A glutamate on one of the target's helices sits at the center of this site, where the starting nanobody meets it with framework, CDR2 and CDR3 alike. The target is a TetR family transcriptional regulator from Actinomycetes.

Target sequence: MSSLGRIQRTAVGLFAVRGFAATGIREISRGANLNSATLYHYAGGKEELLATIMRACLTELVRAGTDAVEATGDPAVQLVRLVRAHVAVEAINPLTARVTDREVHSLTGANHVEIMRLRDQYEGLFRDVLGLGAAVGEFQLTDPRITRLALIEMCNGVANWYSPDGPLAVPDLAARFAELAGRMVGSRQVTADEYAPDIEVPRLESEPSHEEVPA

Starting nanobody: QVQLVESGGGSAQPGGSLRLSCAVSGSLSNLDSVGWFRQAPGKQRELVARISVKNGKINYADSVKGRFTISRDNGWNTVYLQSNSLKPEDSAVYYCNVRKIDPDNGLLLRYWGQGTQVTVSS

Computed backbone of the complex, before any changes:
């Protein structure tokens, strides 16, 4: 288990519960069982730690989303695959996903620019799928920008309430969200044979266990 | 920066075979995947086959499974697509593709060749 991984998990747990601004570097050091000098060596400080966490999460979102849309030229299938991948990332990595979504404005300078570029790359996947679907007559969009925002926010919400101890496994949850997305845009139904197999989504090193989350 | 040059396209009869090659030059560090895509007139570019560099997994489009085989040399300098049992619906421009992930900022970078035409007579 790497020291950086332990630092990241501690930080995500604190950031998700208290917020970035309210979390001190010494709290992170104590939670990771490291002194502050060692933490600065591995992470470069609180803002650099946040940027590293967010970069890894957004890179995975972009990779999973790109794999999802590249497998087909059919925008209905692309949308289903993309929503399913996004839901899976949110369900498997809920605290990291929450921090990545909520804390962008806590970054400054080059870190902010880099993270915004990754966010733009990821949102571009939704924009392009929605644009293609509208252009070929598959989707009925009255406002493509609002539709994109609604889809992404609907999927992001998974991180706030999904529990693996509940009745739905991730693939079943993803199927429900893909159905809702299709209804939102007026798309035809897409069968499991068309969207299978699902993109593999890893648990990120930054995602804390239940035991690692502060009370 | 990466440069890709496809070759091996041409005309074939139904049931025939073609072997496509892609010469990959430039920086090969941080490769994420290599693959082949195709685009028929009036259609979107779509995946044909891809190799993940990290784990070696290969994905094929359902329409080519069992007929097409992607491969590469040990150095990732050449990527091949052996295209057997060709059908008229395989007619398209075939593009080589390389994906890299920038290790500093995490951006996914995609590189494309110029394409090579495959035409299968009807």
């Amino acid at each position: 288990m790497s020291s950086l991984g332990r630092i990241q998990r501690t930080a995500v747990g604190l950031f998700a519960v208290r917020g970035f601004a309210a979390t001190g570097i010494r709290e992170i050091s104590r939670g990771a069982n490291l002194n502050s000098a060692t933490l600065y060596h591995y992470a470069g400080g609180k803002e650099e730690l946040l940027a590293t966490i967010m970069r890894a999460c957004l890179t995975e979102l972009v990779r999973a989303g790109t794999d999802a849309v590249e497998a087909t030229g059919d925008p209905a299938v692309q949308l289903v695959r993309l929503v399913r991948a996004h839901v899976a990332v949110e369900a498997i990595n809920p605290l990291t996903a929450r921090v990545t979504d909520r804390e962008v404005h806590s970054l400054t300078g080059a870190n902010h620019v880099e993270i915004m570029r990754l966010r733009d790359q990821y949102e571009g996947l939704f924009r392009d799928v929605l644009g293609l679907g509208a252009a070929v007559g598959e989707f009925q969009l009255t406002d493509p920008r609002i539709t994109r925002l609604a889809l992404i926010e609907m999927c992001n919400g998974v991180a706030n309430w999904y529990s693996p101890d509940g009745p739905l496994a991730v693939p079943d949850l993803a199927a429900r969200f893909a159905e809702l997305a299709g209804r939102m845009v007026g798309s035809r139904q897409v069968t499991a044979d068309e969207y299978a197999p699902d993109i593999e989504v890893p648990r990120l090193e930054s995602e804390p266990s239940h035991e690692e989350v502060p009370a | 920066q990466v440069q890709l040059v496809e070759s091996g396209g041409g005309s074939a009869q139904p049931g025939g075979s073609l072997r496509l090659s892609c010469a990959v030059s430039g920086s090969l560090s941080n490769l994420d995947s290599v693959g082949w895509f195709r685009q028929a007139p009036g259609k979107q570019r779509e995946l044909v086959a891809r190799i993940s560099v990290k784990n070696g997994k290969i994905n094929y489009a359902d329409s080519v499974k069992g007929r097409f085989t992607i491969s590469r040399d040990n150095g990732w300098n050449t990527v091949y697509l052996q295209s057997n049992s060709l059908k008229p619906e395989d007619s398209a421009v075939y593009y080589c593709n390389v994906r890299k992930i920038d290790p500093d900022n995490g951006l996914l970078l995609r590189y494309w060749g110029q394409g090579t035409q495959v035409t299968v007579s009807s």

Every structure and every effect on binding described here is computed, and none has been tested at the bench. Numbering runs sequentially along each chain rather than by an antibody scheme, and all substitutions are in the binder.

That glutamate is Glu70. It forms salt bridges with the binder's Arg50, Arg99 and Arg110, and the first two also reach the target's Asp67. Binder Phe37 rests against Glu70, and Leu47 shares a backbone hydrogen bond with it. Further along, CDR3 lies across a helical surface that includes the target's Thr59, Val62, Leu118 and Gln121. The starting design is the first parent sequence.

The first variant changes arginine 50 to tyrosine and arginine 99 to glycine, for a large predicted loss. Both arginines bridge to the target's Asp67 and Glu70 in the parent, while the variant cannot be placed with confidence. Neither replacement is charged, so the acidic pair probably loses much of what complements it.

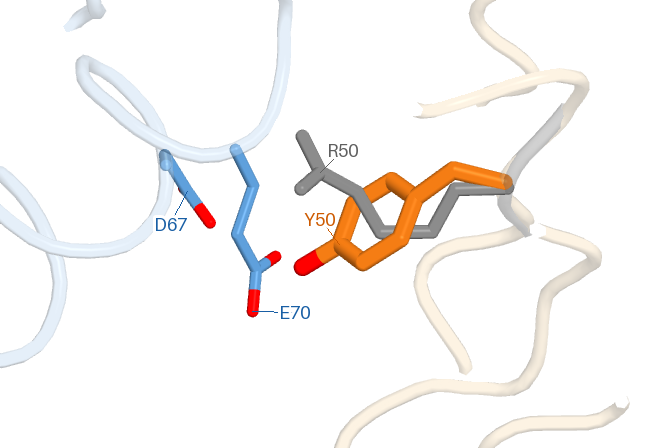
Arginine 50 to tyrosine, overlaid on the parent pose near target Asp67 and Glu70, with the old side chain gray, the new one orange and target residues blue. The close-ups each come from a single predicted structure, whose polar contacts are dashed; the text counts only contacts that most of the models share.

Aspartate 32 to glycine with arginine 50 to serine is predicted to be severely damaging. No reliable pose emerges. Asp32, in CDR1, only grazes the target's Arg63, so the likelier cause is the short, neutral serine, which cannot replace the salt bridges of Arg50.

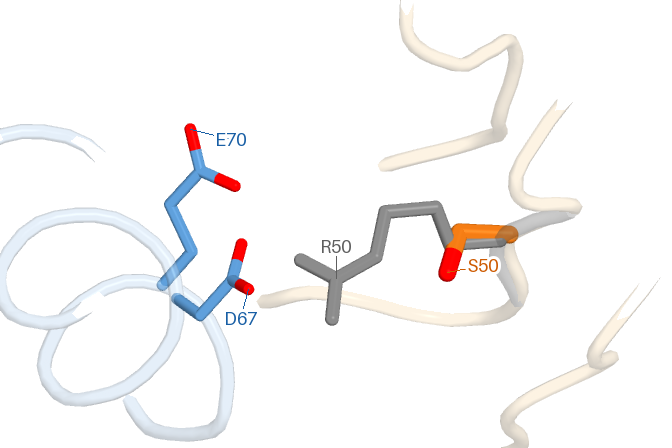
Arginine 50 to serine, overlaid on the parent pose beside target Asp67 and Glu70.

Changing arginine 99 to isoleucine and asparagine 105 to phenylalanine gives a variant far inferior by the score. Its placement is uncertain. Isoleucine offers the acidic pair no charge, and phenylalanine brings a bulky ring to where Asn105 lies against the target's Glu114. Either could contribute.

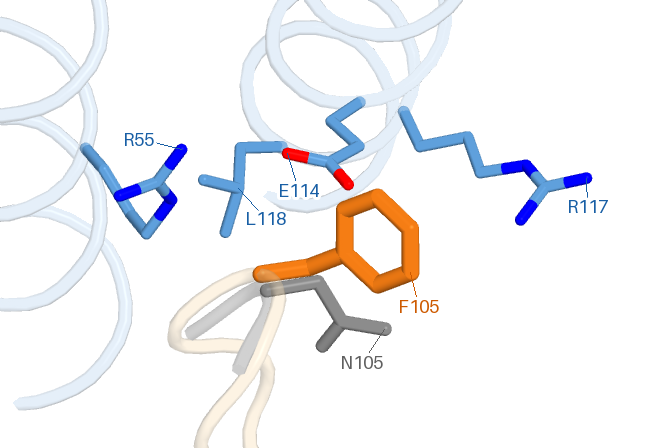
Asparagine 105 to phenylalanine, overlaid on the parent pose among target Arg55, Glu114, Arg117 and Leu118.

Aspartate 104 to threonine with asparagine 105 to threonine brings a predicted gain. Position 104 keeps its hydrogen bond to the target's Arg55, which runs through the backbone and so needs no aspartate. Thr105 gives up the packing on Glu114 and just brushes Arg55 and Leu118. These contacts do not explain the gain, but both threonines pass into the new parent sequence.

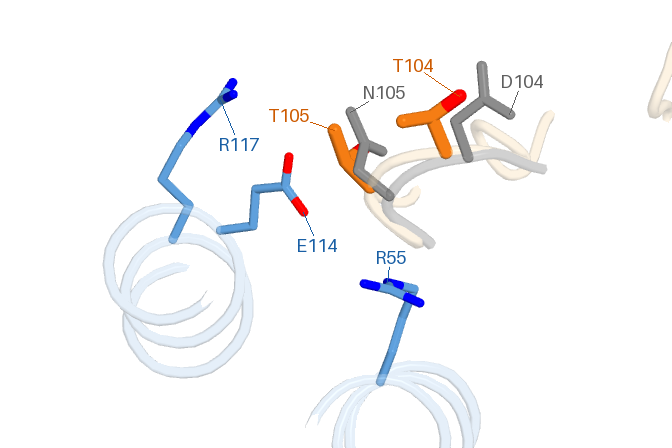
Aspartate 104 and asparagine 105, each changed to threonine, near target Arg55, Glu114 and Arg117.

Leucine 108 to isoleucine and arginine 110 to lysine together produce a large predicted loss. In the parent, Leu108 packs on the target's Val62 and bonds through its backbone to Gln121, while Arg110 pairs with Glu70. The variant has no dependable pose. Both substitutions are conservative, but isoleucine branches closer to the backbone and lysine offers fewer hydrogen bonds, and this variant cannot separate the two effects.

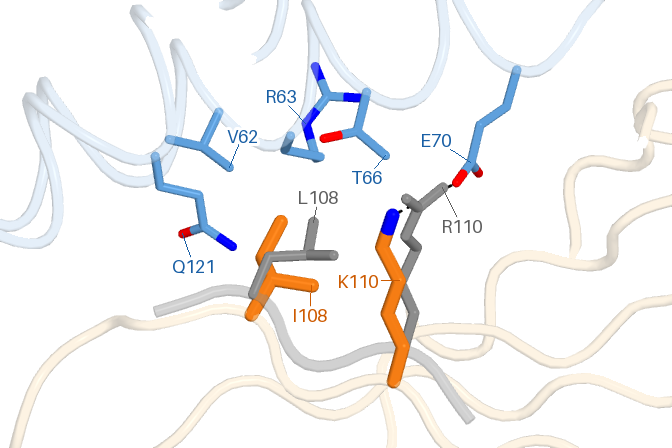
Leucine 108 to isoleucine and arginine 110 to lysine, with target Val62, Arg63, Thr66, Glu70 and Gln121.

With threonine 105 to valine and leucine 107 to asparagine, predicted binding falls sharply. The complex becomes too uncertain to read. Valine resembles threonine in shape and occupies a lightly engaged position, so suspicion falls on the polar Asn107, which replaces a leucine nestled against the target's Arg117, Leu118 and Gln121.

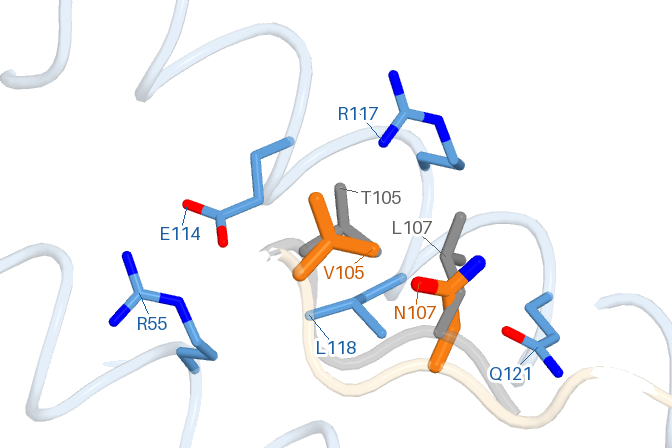
Threonine 105 to valine and leucine 107 to asparagine, with target Arg55, Glu114, Arg117, Leu118 and Gln121.

Lysine 57 to glutamate plus glycine 106 to threonine is predicted to be strongly damaging. The charge reversal in CDR2 removes a salt bridge to the target's Glu200, leaving Glu57 without a steady partner. Thr106 packs on Arg55 and hydrogen bonds to Glu114, but the glycine's backbone bond to Thr59 is gone. Binder Ile101 also leaves Thr59, and Thr104 loses its bond to Arg55, suggesting that the loop shifts to accommodate a side chain.

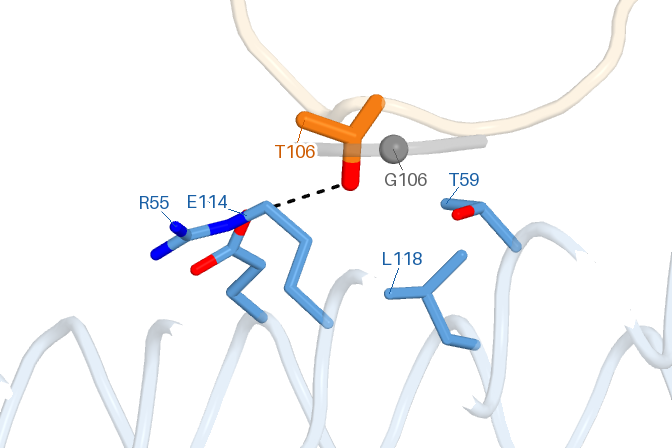
Glycine 106 to threonine, with target Arg55, Thr59, Glu114 and Leu118.

The variant carrying aspartate 32 to asparagine and arginine 110 to glutamine is much inferior by the score. It finds no convincing position on the target. Position 32 has only a glancing contact with the target's Arg63 to lose, whereas neutral glutamine cannot keep the salt bridge to Glu70, which makes that the more plausible cause.

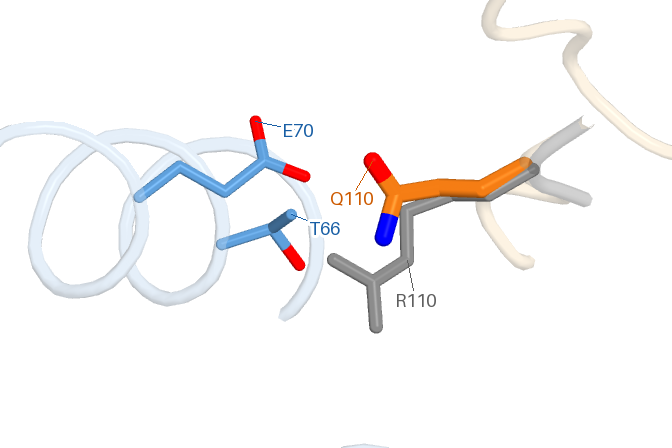
Arginine 110 to glutamine, overlaid on the parent pose near target Thr66 and Glu70.

Glycine 106 to asparagine with leucine 107 to threonine gives a clear predicted loss. Asn106 packs on the target's Arg55 and Leu118 and hydrogen bonds to Glu114. The smaller Thr107 retains Arg117 and Gln121 but loses Leu118, and binder Thr105 picks up Arg117. As with threonine at 106, the glycine's bond to Thr59, the Ile101 packing and the Thr104 bond to Arg55 all disappear. The repetition suggests that glycine lets the loop sit close against the helix.

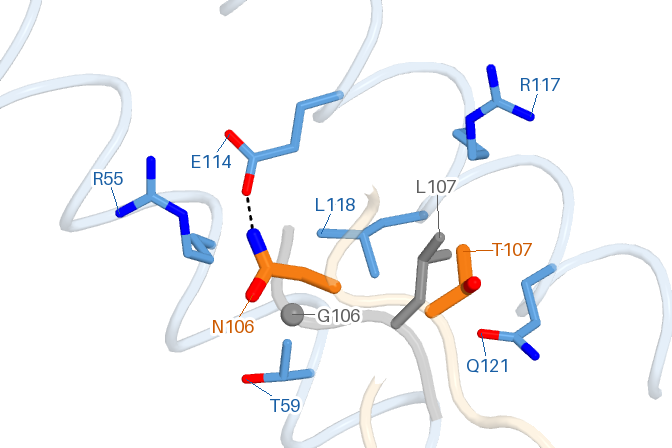
Glycine 106 to asparagine and leucine 107 to threonine, with target Arg55, Thr59, Glu114, Arg117, Leu118 and Gln121.

Aspartate 32 to glutamate and serine 52 to arginine are predicted to be advantageous together. The longer Glu32 packs on the target's Arg63, which aspartate scarcely reaches. Ser52 has no steady contact, whereas Arg52 forms a salt bridge with Asp67, although it also comes near the like charge of Arg63. The added pairing may outweigh that repulsion, perhaps helped by the glutamate. Both substitutions join the parent sequence.

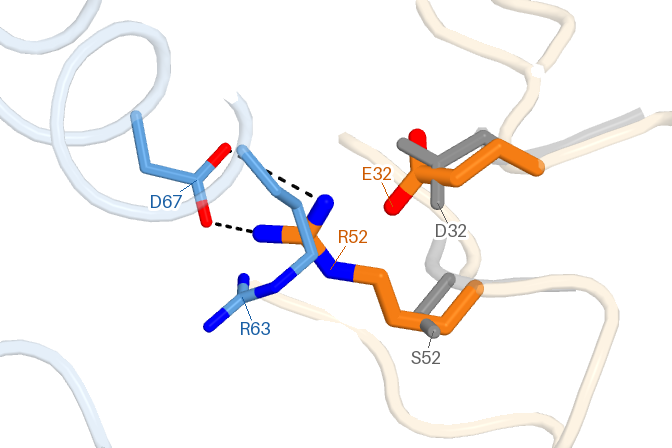
Serine 52 to arginine and aspartate 32 to glutamate, with target Arg63 and Asp67.

Leucine 107 to asparagine, now paired with arginine 110 to isoleucine, leads to a large predicted loss. No trustworthy pose results. The variant gives up both the leucine that lies on the target's Arg117, Leu118 and Gln121 and a charge facing Glu70, and either might be enough.

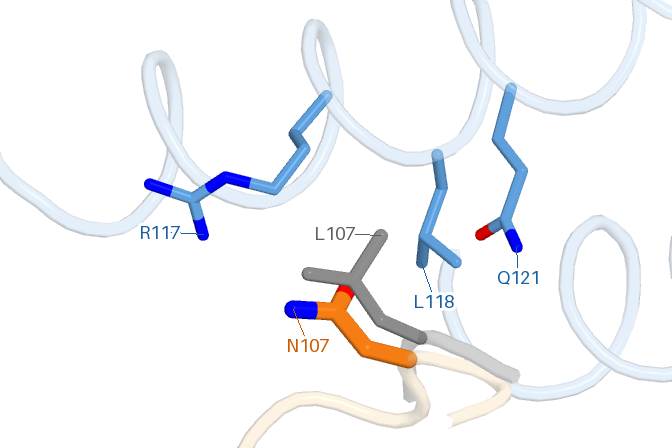
Leucine 107 to asparagine, with target Arg117, Leu118 and Gln121.

Substituting arginine 52 to glutamate and leucine 108 to serine is predicted to be very damaging. The binding geometry is left unresolved. Glutamate would face the target's Asp67 with a like charge in place of a salt bridge, and serine is probably too small and polar to cover Val62 and Thr66 as leucine does.

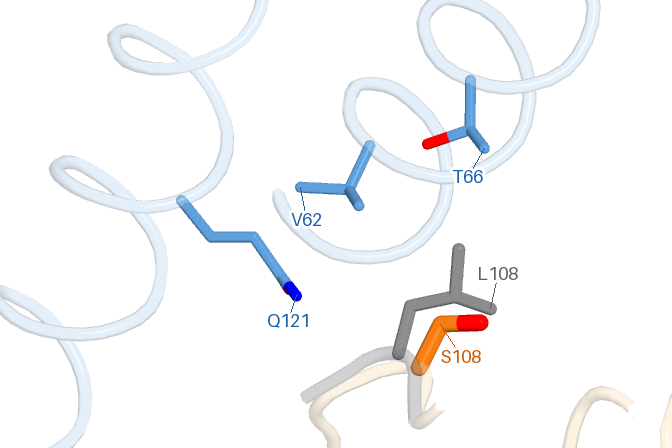
Leucine 108 to serine, overlaid on the parent pose with target Val62, Thr66 and Gln121.

Glycine 106 to aspartate with leucine 108 to valine is far inferior by the score. Without a credible pose, the reasons are inferred from the parent. Aspartate adds bulk where the glycine backbone bonds to the target's Thr59, and it may also repel Glu114. Valine stays hydrophobic but has less reach toward Val62 and Thr66.

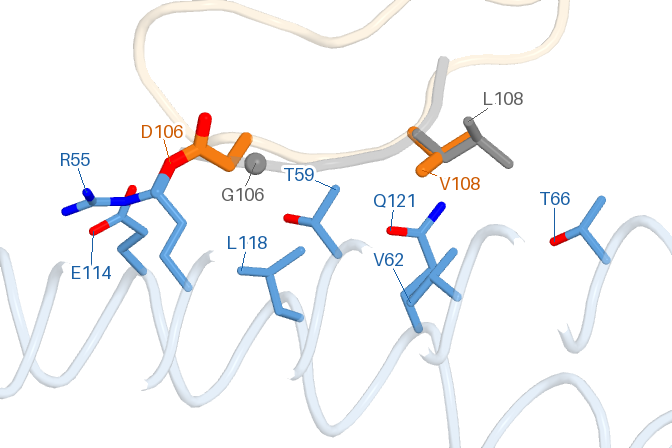
Glycine 106 to aspartate and leucine 108 to valine, with target Arg55, Thr59, Val62, Thr66, Glu114, Leu118 and Gln121.

Aspartate 102 to proline and arginine 110 to lysine yield a predicted gain. Lys110 preserves the salt bridge to the target's Glu70, and position 102 has no steady contact before or after. Binder Thr105 loses the packing on Glu114 that it has in this parent, and Leu107 comes away from Gln121, so the contacts do not account for the gain. Proline may steady the loop, though its effect is not isolated. Since lysine is accommodated here, isoleucine 108 becomes the likelier cause of the earlier loss involving Lys110. This variant becomes the parent sequence.

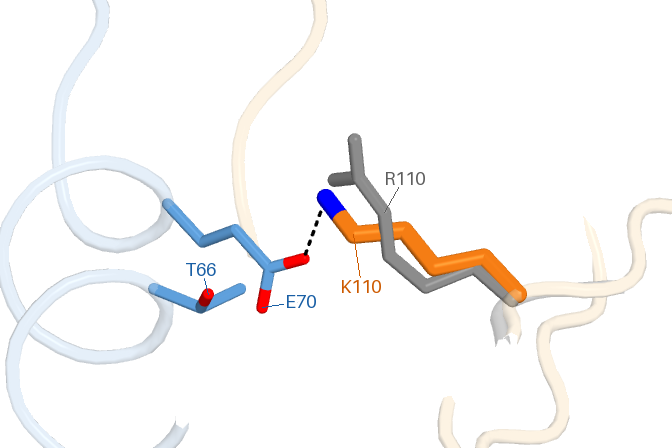
Arginine 110 to lysine, with target Thr66 and Glu70.

Arginine 99 to lysine with leucine 107 to aspartate results in a large predicted loss. Lys99 keeps the target's Glu70 but lets go of Asp67. Asp107 trades packing on Arg117 and Leu118 for a salt bridge to Arg117 and a hydrogen bond to Gln121, while binder Glu46 loses its packing on Thr72. The new polar contacts evidently fail to compensate, perhaps because a carboxylate is costly to strip of water.

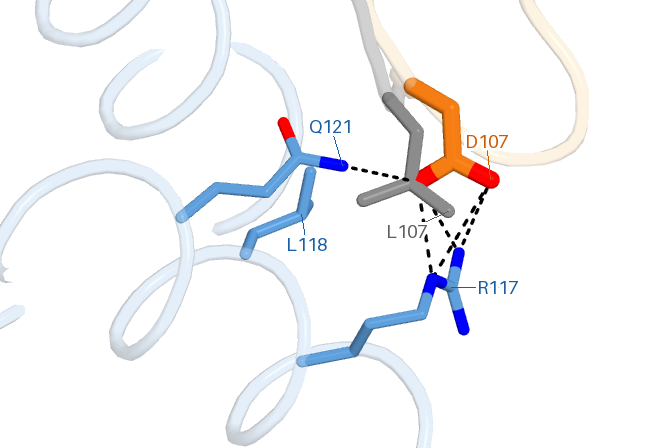
Leucine 107 to aspartate, with target Arg117, Leu118 and Gln121.

The best design overall carries Glu32, Arg52, Pro102, Thr104, Thr105 and Lys110. It is far superior to the start by the score, and its interface is modelled with confidence.

Final nanobody: QVQLVESGGGSAQPGGSLRLSCAVSGSLSNLESVGWFRQAPGKQRELVARIRVKNGKINYADSVKGRFTISRDNGWNTVYLQSNSLKPEDSAVYYCNVRKIPPTTGLLLKYWGQGTQVTVSS

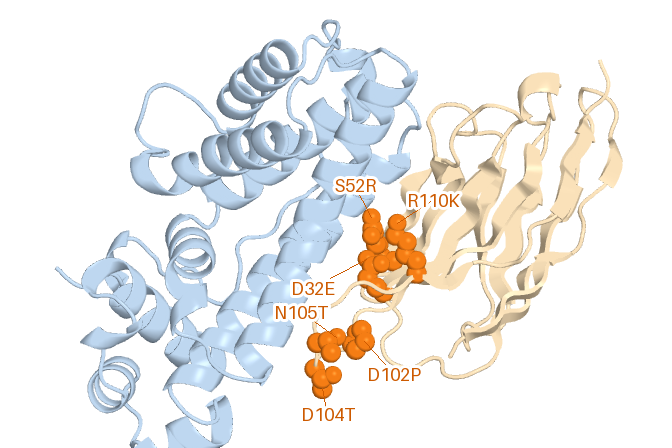
The final complex, with the target pale blue, the binder pale orange and side chains that differ from the start as orange spheres.

The predictions favor a binder that surrounds the target's Asp67 and Glu70 with positive charge: arginines at 50 and 99 to span both, arginine at 52 for Asp67, and lysine or arginine at 110 for Glu70. They also favor keeping binder Lys57 opposite Glu200. The framework supports this arrangement through Phe37 and Leu47 at Glu70, with Gln44 and Glu46 near the target's Gly73.

In CDR3, the modelled preference is for glycine at 106, with Ile101 beside it on the target's Thr59, and for leucines at 107 and 108 to cover Arg117, Leu118, Val62 and Thr66. Binder positions 32, 102, 104 and 105 leave more room for change. Because every substitution came with a partner, individual assignments remain inferences. Taken together, the predictions argue against neutralizing or reversing the basic residues, adding a side chain at 106, putting polar residues at 107, or shortening or reshaping the leucine at 108.